The target was a VOC family protein from Vibrio, possibly one domain of it: MLTINSFVLYVENIHVSQTFYSRLFDCEVTLLSPTFASMPLSHSVKLTLKQSDALTPISMVKGGGAELSLSVADGHQLELVYNKWKEMGVDFIQPPMTSVYGLNFVATDPDKHRIRVFISE

The starting design was a helical minibinder of 84 residues: MERALRRFARVPALRPEAQGTLQDLQNLLRAREAVRRRGERYEARGATPAQRAQIREREAAIEQGMGYVRDDYLDLRRRYRRSQ

A model of the two together, with the target as the first chain:
């Protein structure tokens, strides 16, 4: 059986992204080389960061074509996360609002990878 | 792979990429040794399941990073052969 072991985000600056994700999720993002870092995402799945100019084949595509999607229990928790990330200086492309996804907001990382937070119910 | 990357770095057109790949390799080898030593320390104290899982996860991430180095190496080797 095939399983997904990791997701890879291509980033322009590994150190900027390391700092961003370690603060965003309050977790250790381990720099394994000057162009590659790893962090836990969930049980047995990793989120990894790879510097885009150190890829073979090279990728010219930045973020925006996929998203990390995570849920919180309710609107109160969603507002707490939003306010915390806003205070940290996180950029948003959508503030908290109700849409076809229910109550949700959308943030971006330094490379415009999208991060959506929505309520689970 | 290290010796070959040093050879590729002698070609001016390849030098920046070969040097970068070499640096990635050297850092990953150091990280692998550090993880090995940490695992040995854990086992000496009766490593917990959580500690063993941490070591396996770091080993897997290092292997993933080594895969990127291998891809870069193979591309550099192809370009080196064309430059001969």
């Amino acid at each position: 059986m095939l399983t997904i072991n990791s997701f890879v985000l291509y980033v322009e600056n590994i150190h900027v992204s390391q700092t961003f994700y370690s603060r965003l999720f309050d977790c250790e993002v381990t720099l394994l080389s000057p162009t590659f870092a790893s962090m836990p995402l969930s049980h047995s799945v990793k989120l990894t960061l790879k510097q885009s100019d150190a890829l073979t084949p090279i990728s010219m595509v930045k973020g925006g074509g996929a998203e990390l999607s995570l849920s919180v229990a309710d609107g109160h928790q969603l507002e707490l996360v939003y306010n915390k990330w806003k205070e940290m200086g996180v950029d948003f492309i959508q503030p908290p609002m109700t849409s076809v996804y229910g109550l949700n907001f959308v943030a971006t990382d330094p490379d415009k990878h999208r991060i959506r937070v929505f309520i689970s119910e | 792979m290290e010796r070959a990357l040093r050879r590729f770095a002698r070609v001016p057109a390849l030098r920046p990429e070969a040097q970068g790949t070499l640096q990635d390799l050297q850092n990953l080898l150091r990280a692998r040794e550090a993880v090995r030593r940490r695992g040995e320390r854990y086992e000496a104290r009766g490593a917990t399941p959580a500690q063993r899982a941490q070591i396996r996860e770091r080993e897997a991430a290092i292997e993933q990073g080594m895969g990127y180095v291998r891809d870069d190496y193979l591309d550099l080797r192809r370009r080196y052969r064309r430059s001969q």

The site was a set of target strands and their adjoining loops. On the binder's second helix, D24 hydrogen-bonded to target S33 and T35, and L28 rested against target L32. On its third helix, Q64 hydrogen-bonded to target S6 and T48, while Y68 lay against target F36, K50 and L55. Binder E57 and A61 met target K46 on one side of this patch, and binder D72 and D75 met target T56 on the other.

All contacts and effects described here were derived from computed structures and an assessment of their interfaces, and none was measured. Mutations refer to the binder, and each candidate was made from and compared with the baseline, the best design up to that point.

## Position 71 to glutamine

D71Q came out far behind the starting design in the prediction. D71, on the third helix, had only grazed target T56, yet the mutant could not be placed reliably on the target. So faint a contact did not explain so large an effect.

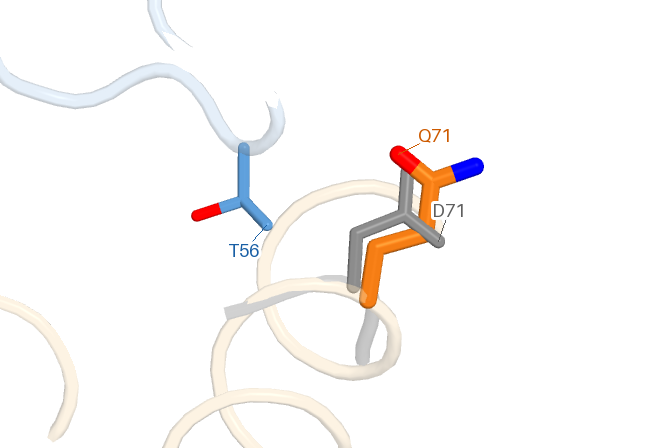
D71Q laid onto the earlier pose near target T56, with the old side chain gray, the new one orange and the target residue blue. These views use one predicted model apiece and draw its polar contacts as dashes; the description keeps to bonds found in a majority of the models.

## Positions 23, 57, 64 and 68

The predicted effect of Q23W/E57V/Q64L/Y68M was strongly negative, and no dependable bound structure emerged. Leucine could not supply the hydrogen bonds from Q64 to target S6 and T48, and methionine lacked the ring that Y68 had set against target F36. Either loss might have mattered, but neither could be separated from the changes facing target P34 and K46.

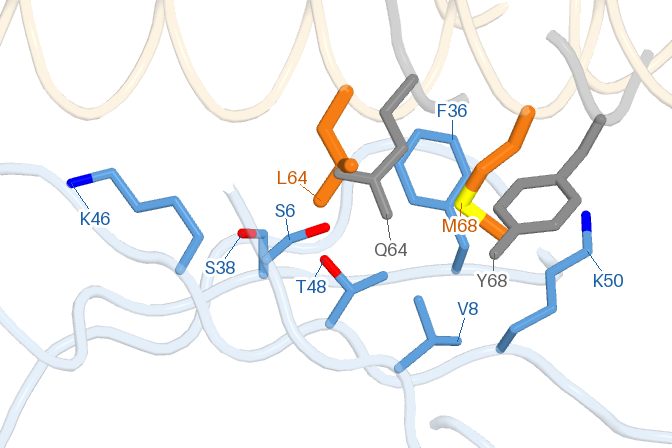
Q64L and Y68M among target residues including S6, F36, T48 and K50.

## Position 72 to serine

D72S came out ahead in the prediction and became the baseline. Both side chains hydrogen-bonded from the third helix to T56 in a target loop, so no new partner accounted for the gain. Serine may have offered that bond without the cost of drawing a carboxylate partly out of water.

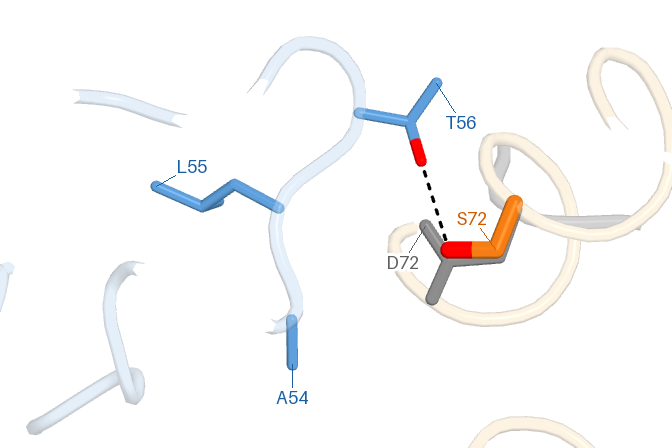
D72S beside target A54, L55 and T56.

## Position 57 to histidine

E57H was expected to make little difference and was not kept. Glutamate had leaned on target K46, whereas histidine lay against target P40 and V45 and hydrogen-bonded to the backbone of S42 and H43. Binder R58 also gained a salt bridge to target E28. The added contacts brought no clear predicted advantage.

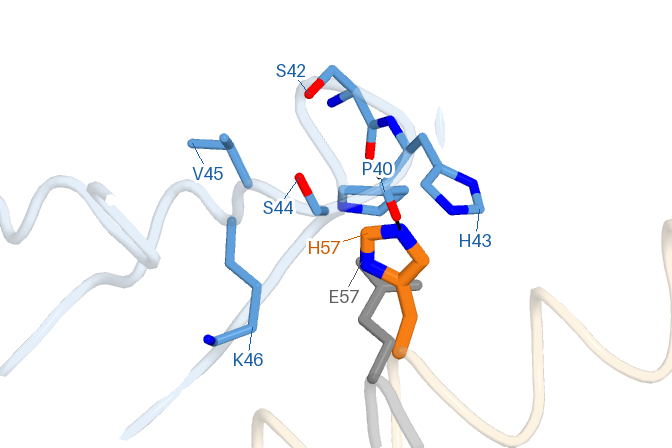
E57H with target P40 and the stretch from S42 to K46.

## Position 71 to asparagine

D71N was expected to hurt, and aspartate stayed. The two residues, similar in size, both brushed target T56. Since glutamine had also fallen behind, the negative charge may have been useful here, although no direct contact showed how.

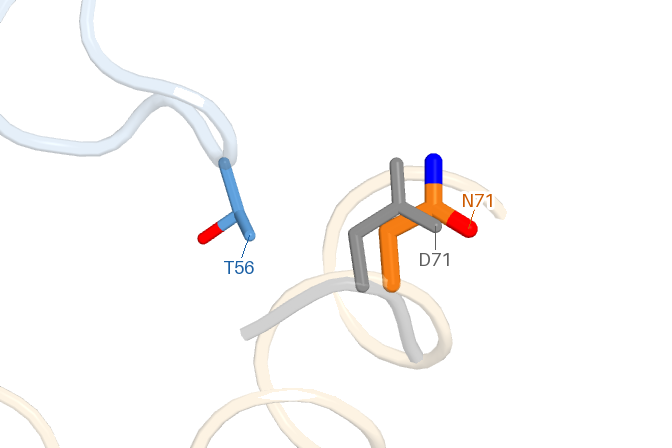
D71N near target T56.

## Position 68 to isoleucine

Y68I fell far behind the baseline in the prediction. Tyrosine had spanned target F36, K50 and L55, and with isoleucine the binder's placement became uncertain. A shorter, branched side chain probably could not cover the surface reached by a flat aromatic ring.

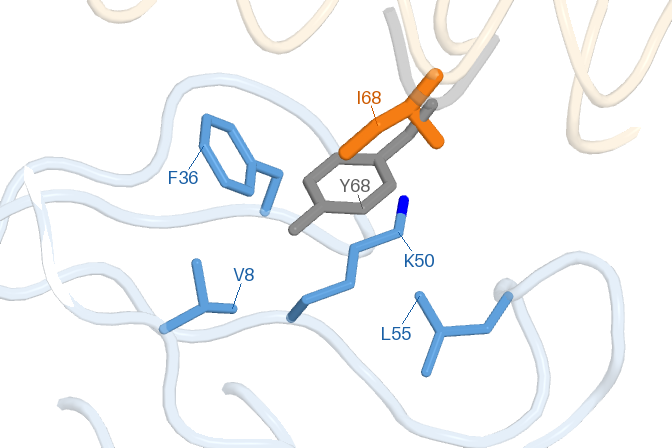
Y68I laid onto the earlier pose, with target V8, F36, K50 and L55.

## Position 58 to threonine

R58T came out about level in the prediction, so arginine remained. In this baseline R58 only skimmed target T30 and L32, and threonine made no lasting contact. The salt bridge from R58 to target E28, present in some of the models, therefore seemed dispensable.

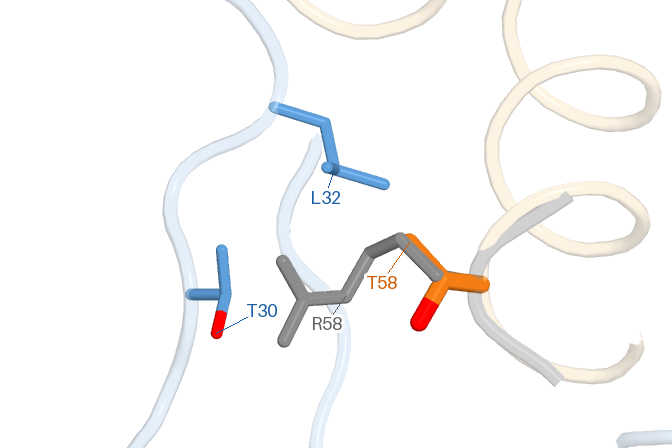
R58T near target T30 and L32.

## Position 17 to lysine

E17K had a positive predicted effect and joined D72S in the baseline. Glutamate, on the second helix, had no regular partner on the target. Lysine hydrogen-bonded to target T56, while binder S72 lost its bond to that residue. The long, flexible donor may have suited T56 better, and the reversal of charge may also have contributed.

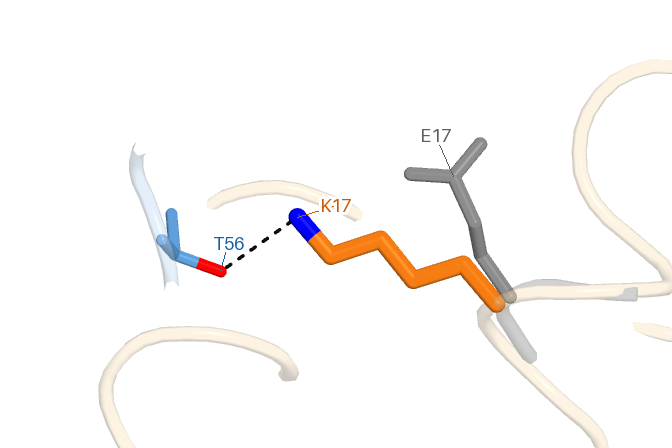
E17K with target T56.

## Position 72 to aspartate

The reversion S72D came out behind in the prediction, and serine was retained. Where serine now made only light contact, aspartate restored a hydrogen bond to target T56, but the bond from binder K17 disappeared. The two positions appeared to compete for one partner. Serine had also been favored before K17 was present, however, so competition was probably only part of the reason.

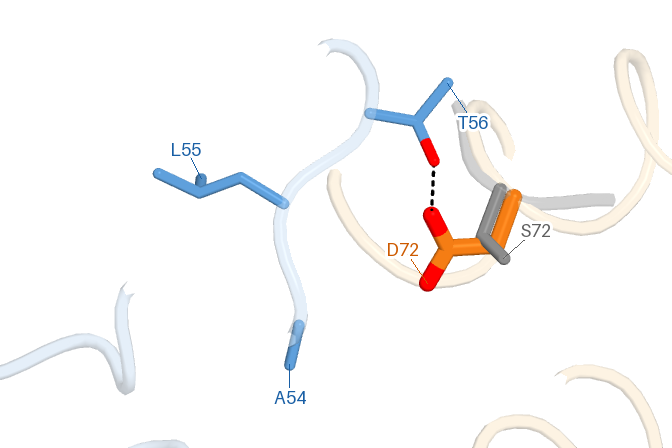
S72D beside target A54, L55 and T56.

## Position 74 to glutamine

The predicted effect of L74Q was neutral, and the baseline stood. Neither residue at this third-helix position engaged the target consistently, which fitted its tolerance of both a hydrophobic and a polar side chain.

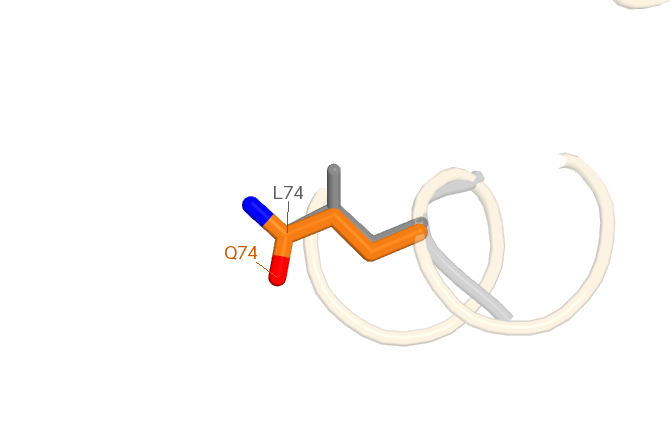
L74Q, with no target residue near enough to be drawn.

## Position 68 to phenylalanine

Y68F was expected neither to help nor to hurt appreciably and was not adopted. Phenylalanine kept the contacts with target F36, K50 and L55 and added V8, while binder Q64 lost its hydrogen bond to target T48. Set beside Y68I, this suggested that the ring mattered much more than the hydroxyl.

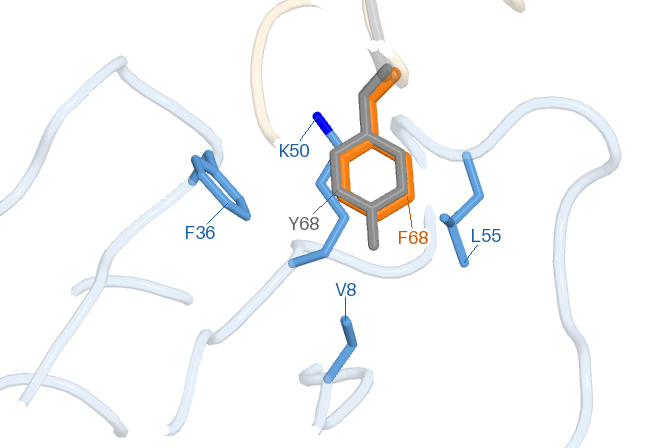
Y68F among target V8, F36, K50 and L55.

## Position 57 to aspartate

E57D left the prediction essentially unchanged and was set aside. In this baseline glutamate made glancing contact with target P40, S44 and K46, and the shorter aspartate grazed only the last two. Neither acid appeared to contribute much.

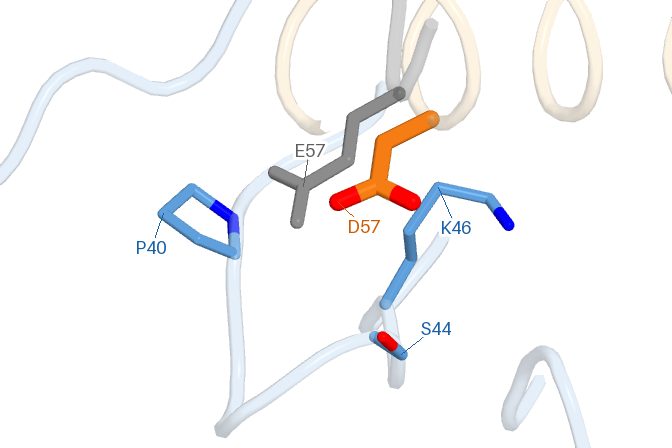
E57D near target P40, S44 and K46.

## Positions 23, 27, 57 and 60

Q23R/N27A/E57H/A60S came out ahead in the prediction, and all four mutations were carried forward. On the third helix, H57 settled against target P40 and S44 and hydrogen-bonded to the backbone of S42 and H43. S60 turned a slight contact with target K46 into closer packing and a hydrogen bond. On the second helix, R23 merely brushed target P34, as glutamine had, and A27 kept contact with target S33 but gave up P34.

The new hydrogen bonds were a plausible source of the gain. Still, E57H alone had been neutral in an earlier baseline, and no single mutation could be credited.

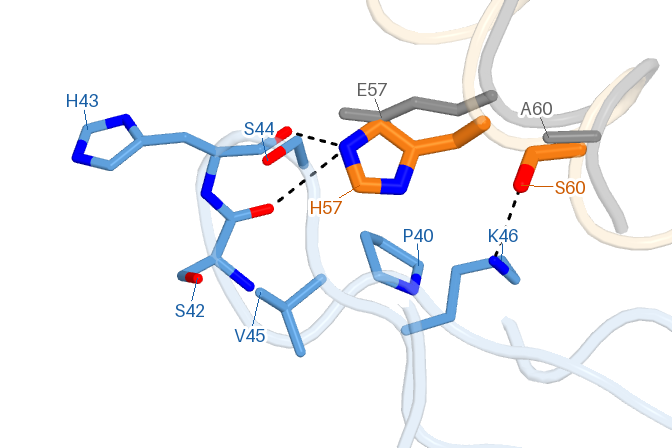
E57H and A60S with target P40 and S42 through K46.

## Position 82 to alanine

R82A tied roughly with the new baseline in the prediction and was not kept. The position lay near the binder's C-terminus, where neither arginine nor alanine held a contact with the target.

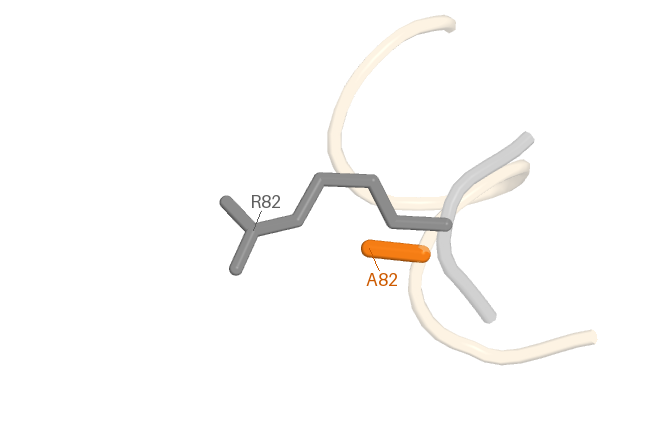
R82A, with no target residue close enough to show.

## Position 27 to leucine

The predicted effect of A27L was negative, so alanine stayed. Alanine had rested on target S33, and leucine reached P34 as well. The extra contact did not explain the decline, though the bulk may have fitted poorly beside the turn that binder D24 engaged.

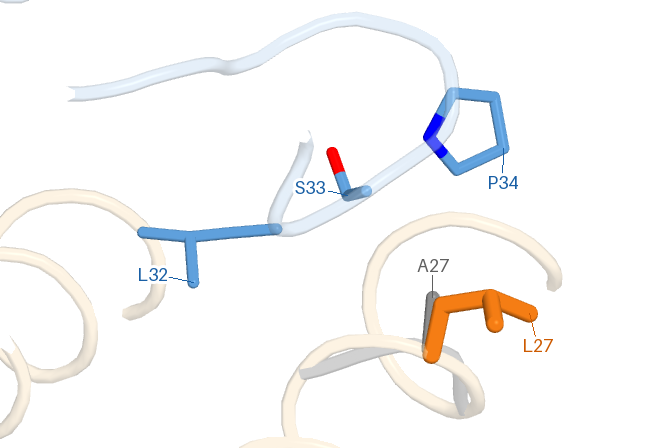
A27L beside target L32, S33 and P34.

## Positions 61, 64, 68 and 71

A61H/Q64I/Y68F/D71L came out far behind in the prediction, despite several new contacts. H61 kept alanine's contact with target K46, reached M39 and P40, and hydrogen-bonded to S38. F68 added target V8, L71 pressed more closely on target T56, and binder D24 gained a salt bridge to target K50.

I64, however, lay against target F36, K46 and T48 without glutamine's hydrogen bonds to S6 and T48. That loss and the removal of the D71 charge were reasonable suspects, although H61 could not be excluded. Y68F alone had been tolerated.

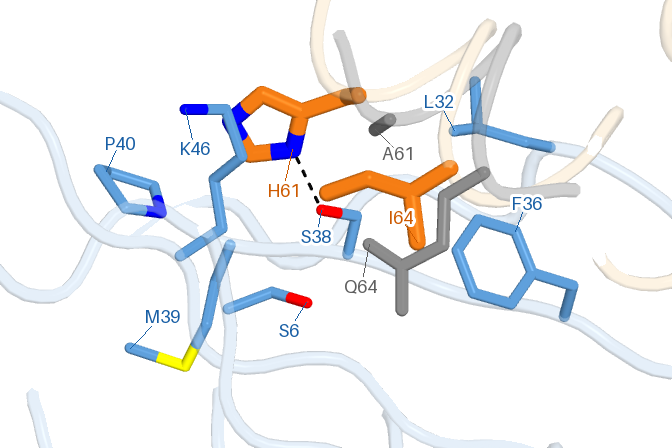
A61H and Q64I among target residues including S6, F36, S38 and K46.

## Position 24 to methionine

D24M was expected to hurt severely, and the model gave no trustworthy bound arrangement. Aspartate had hydrogen-bonded to target S33 and T35, including the T35 backbone. A compact carboxylate can accept bonds from neighboring hydroxyl and amide groups at once, an anchoring role that methionine presumably could not fill.

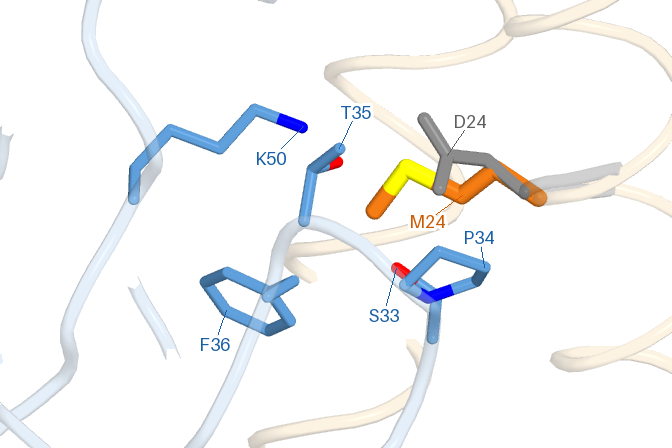
D24M laid onto the earlier pose, with target S33 through F36 and K50.

## Positions 24, 27, 31 and 65

D24T/A27L/A31F/G65F had a large negative predicted effect and left the binder without a convincing position. It removed the D24 carboxylate and repeated the unfavorable A27L. It also put rings where the small A31 and G65 had just reached target L32 and F36, respectively. Crowding may have compounded the loss of hydrogen bonds, but the contributions were not isolated.

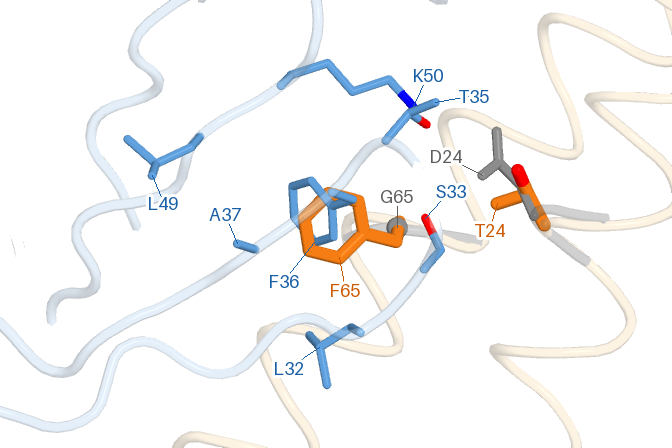
D24T and G65F laid onto the earlier pose, with target residues including L32, S33, T35 and F36.

## Position 23 to glutamate

R23E made no appreciable predicted difference, and arginine was retained. Both residues had only marginal contact with target P34, so charge seemed to matter little at this edge.

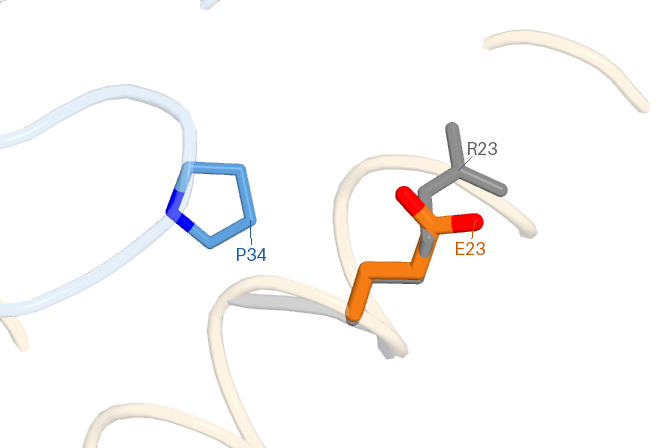
R23E near target P34.

## The resulting design and the target's preferences

The best design carried E17K/Q23R/N27A/E57H/A60S/D72S and came out far ahead of the start in the prediction, with a confidently modelled interface. Its sequence was: MERALRRFARVPALRPKAQGTLRDLQALLRAREAVRRRGERYEARGATPAQRAQIRHRESAIEQGMGYVRDSYLDLRRRYRRSQ

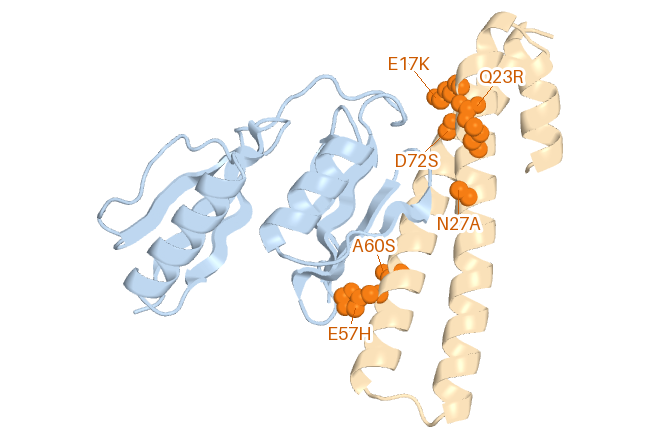
The whole final complex, with the target pale blue, the binder pale orange and the side chains that differ from the start as orange spheres.

The predictions most clearly favored aspartate at binder position 24, facing target S33 and T35, and an aromatic ring at 68, across target F36, K50 and L55. Glutamine at 64, bonded to target S6 and T48, also appeared valuable, though it was changed only alongside other residues. Binder L28 and I62 provided hydrophobic contact with target L32 but were never varied.

Around this core, the predictions favored lysine at 17 with serine at 72 near target T56, aspartate at 71, and alanine over leucine at 27. Histidine at 57 and serine at 60, engaging the target from P40 to K46, were supported only as part of a group. Positions 23, 58, 74 and 82 tolerated the single mutations tried.

The changes to avoid were removing the acid at 24 or 71, restoring it at 72, losing the ring at 68, and introducing several bulky hydrophobic residues at the expense of polar anchors. Extra contacts alone did not ensure stronger predicted binding.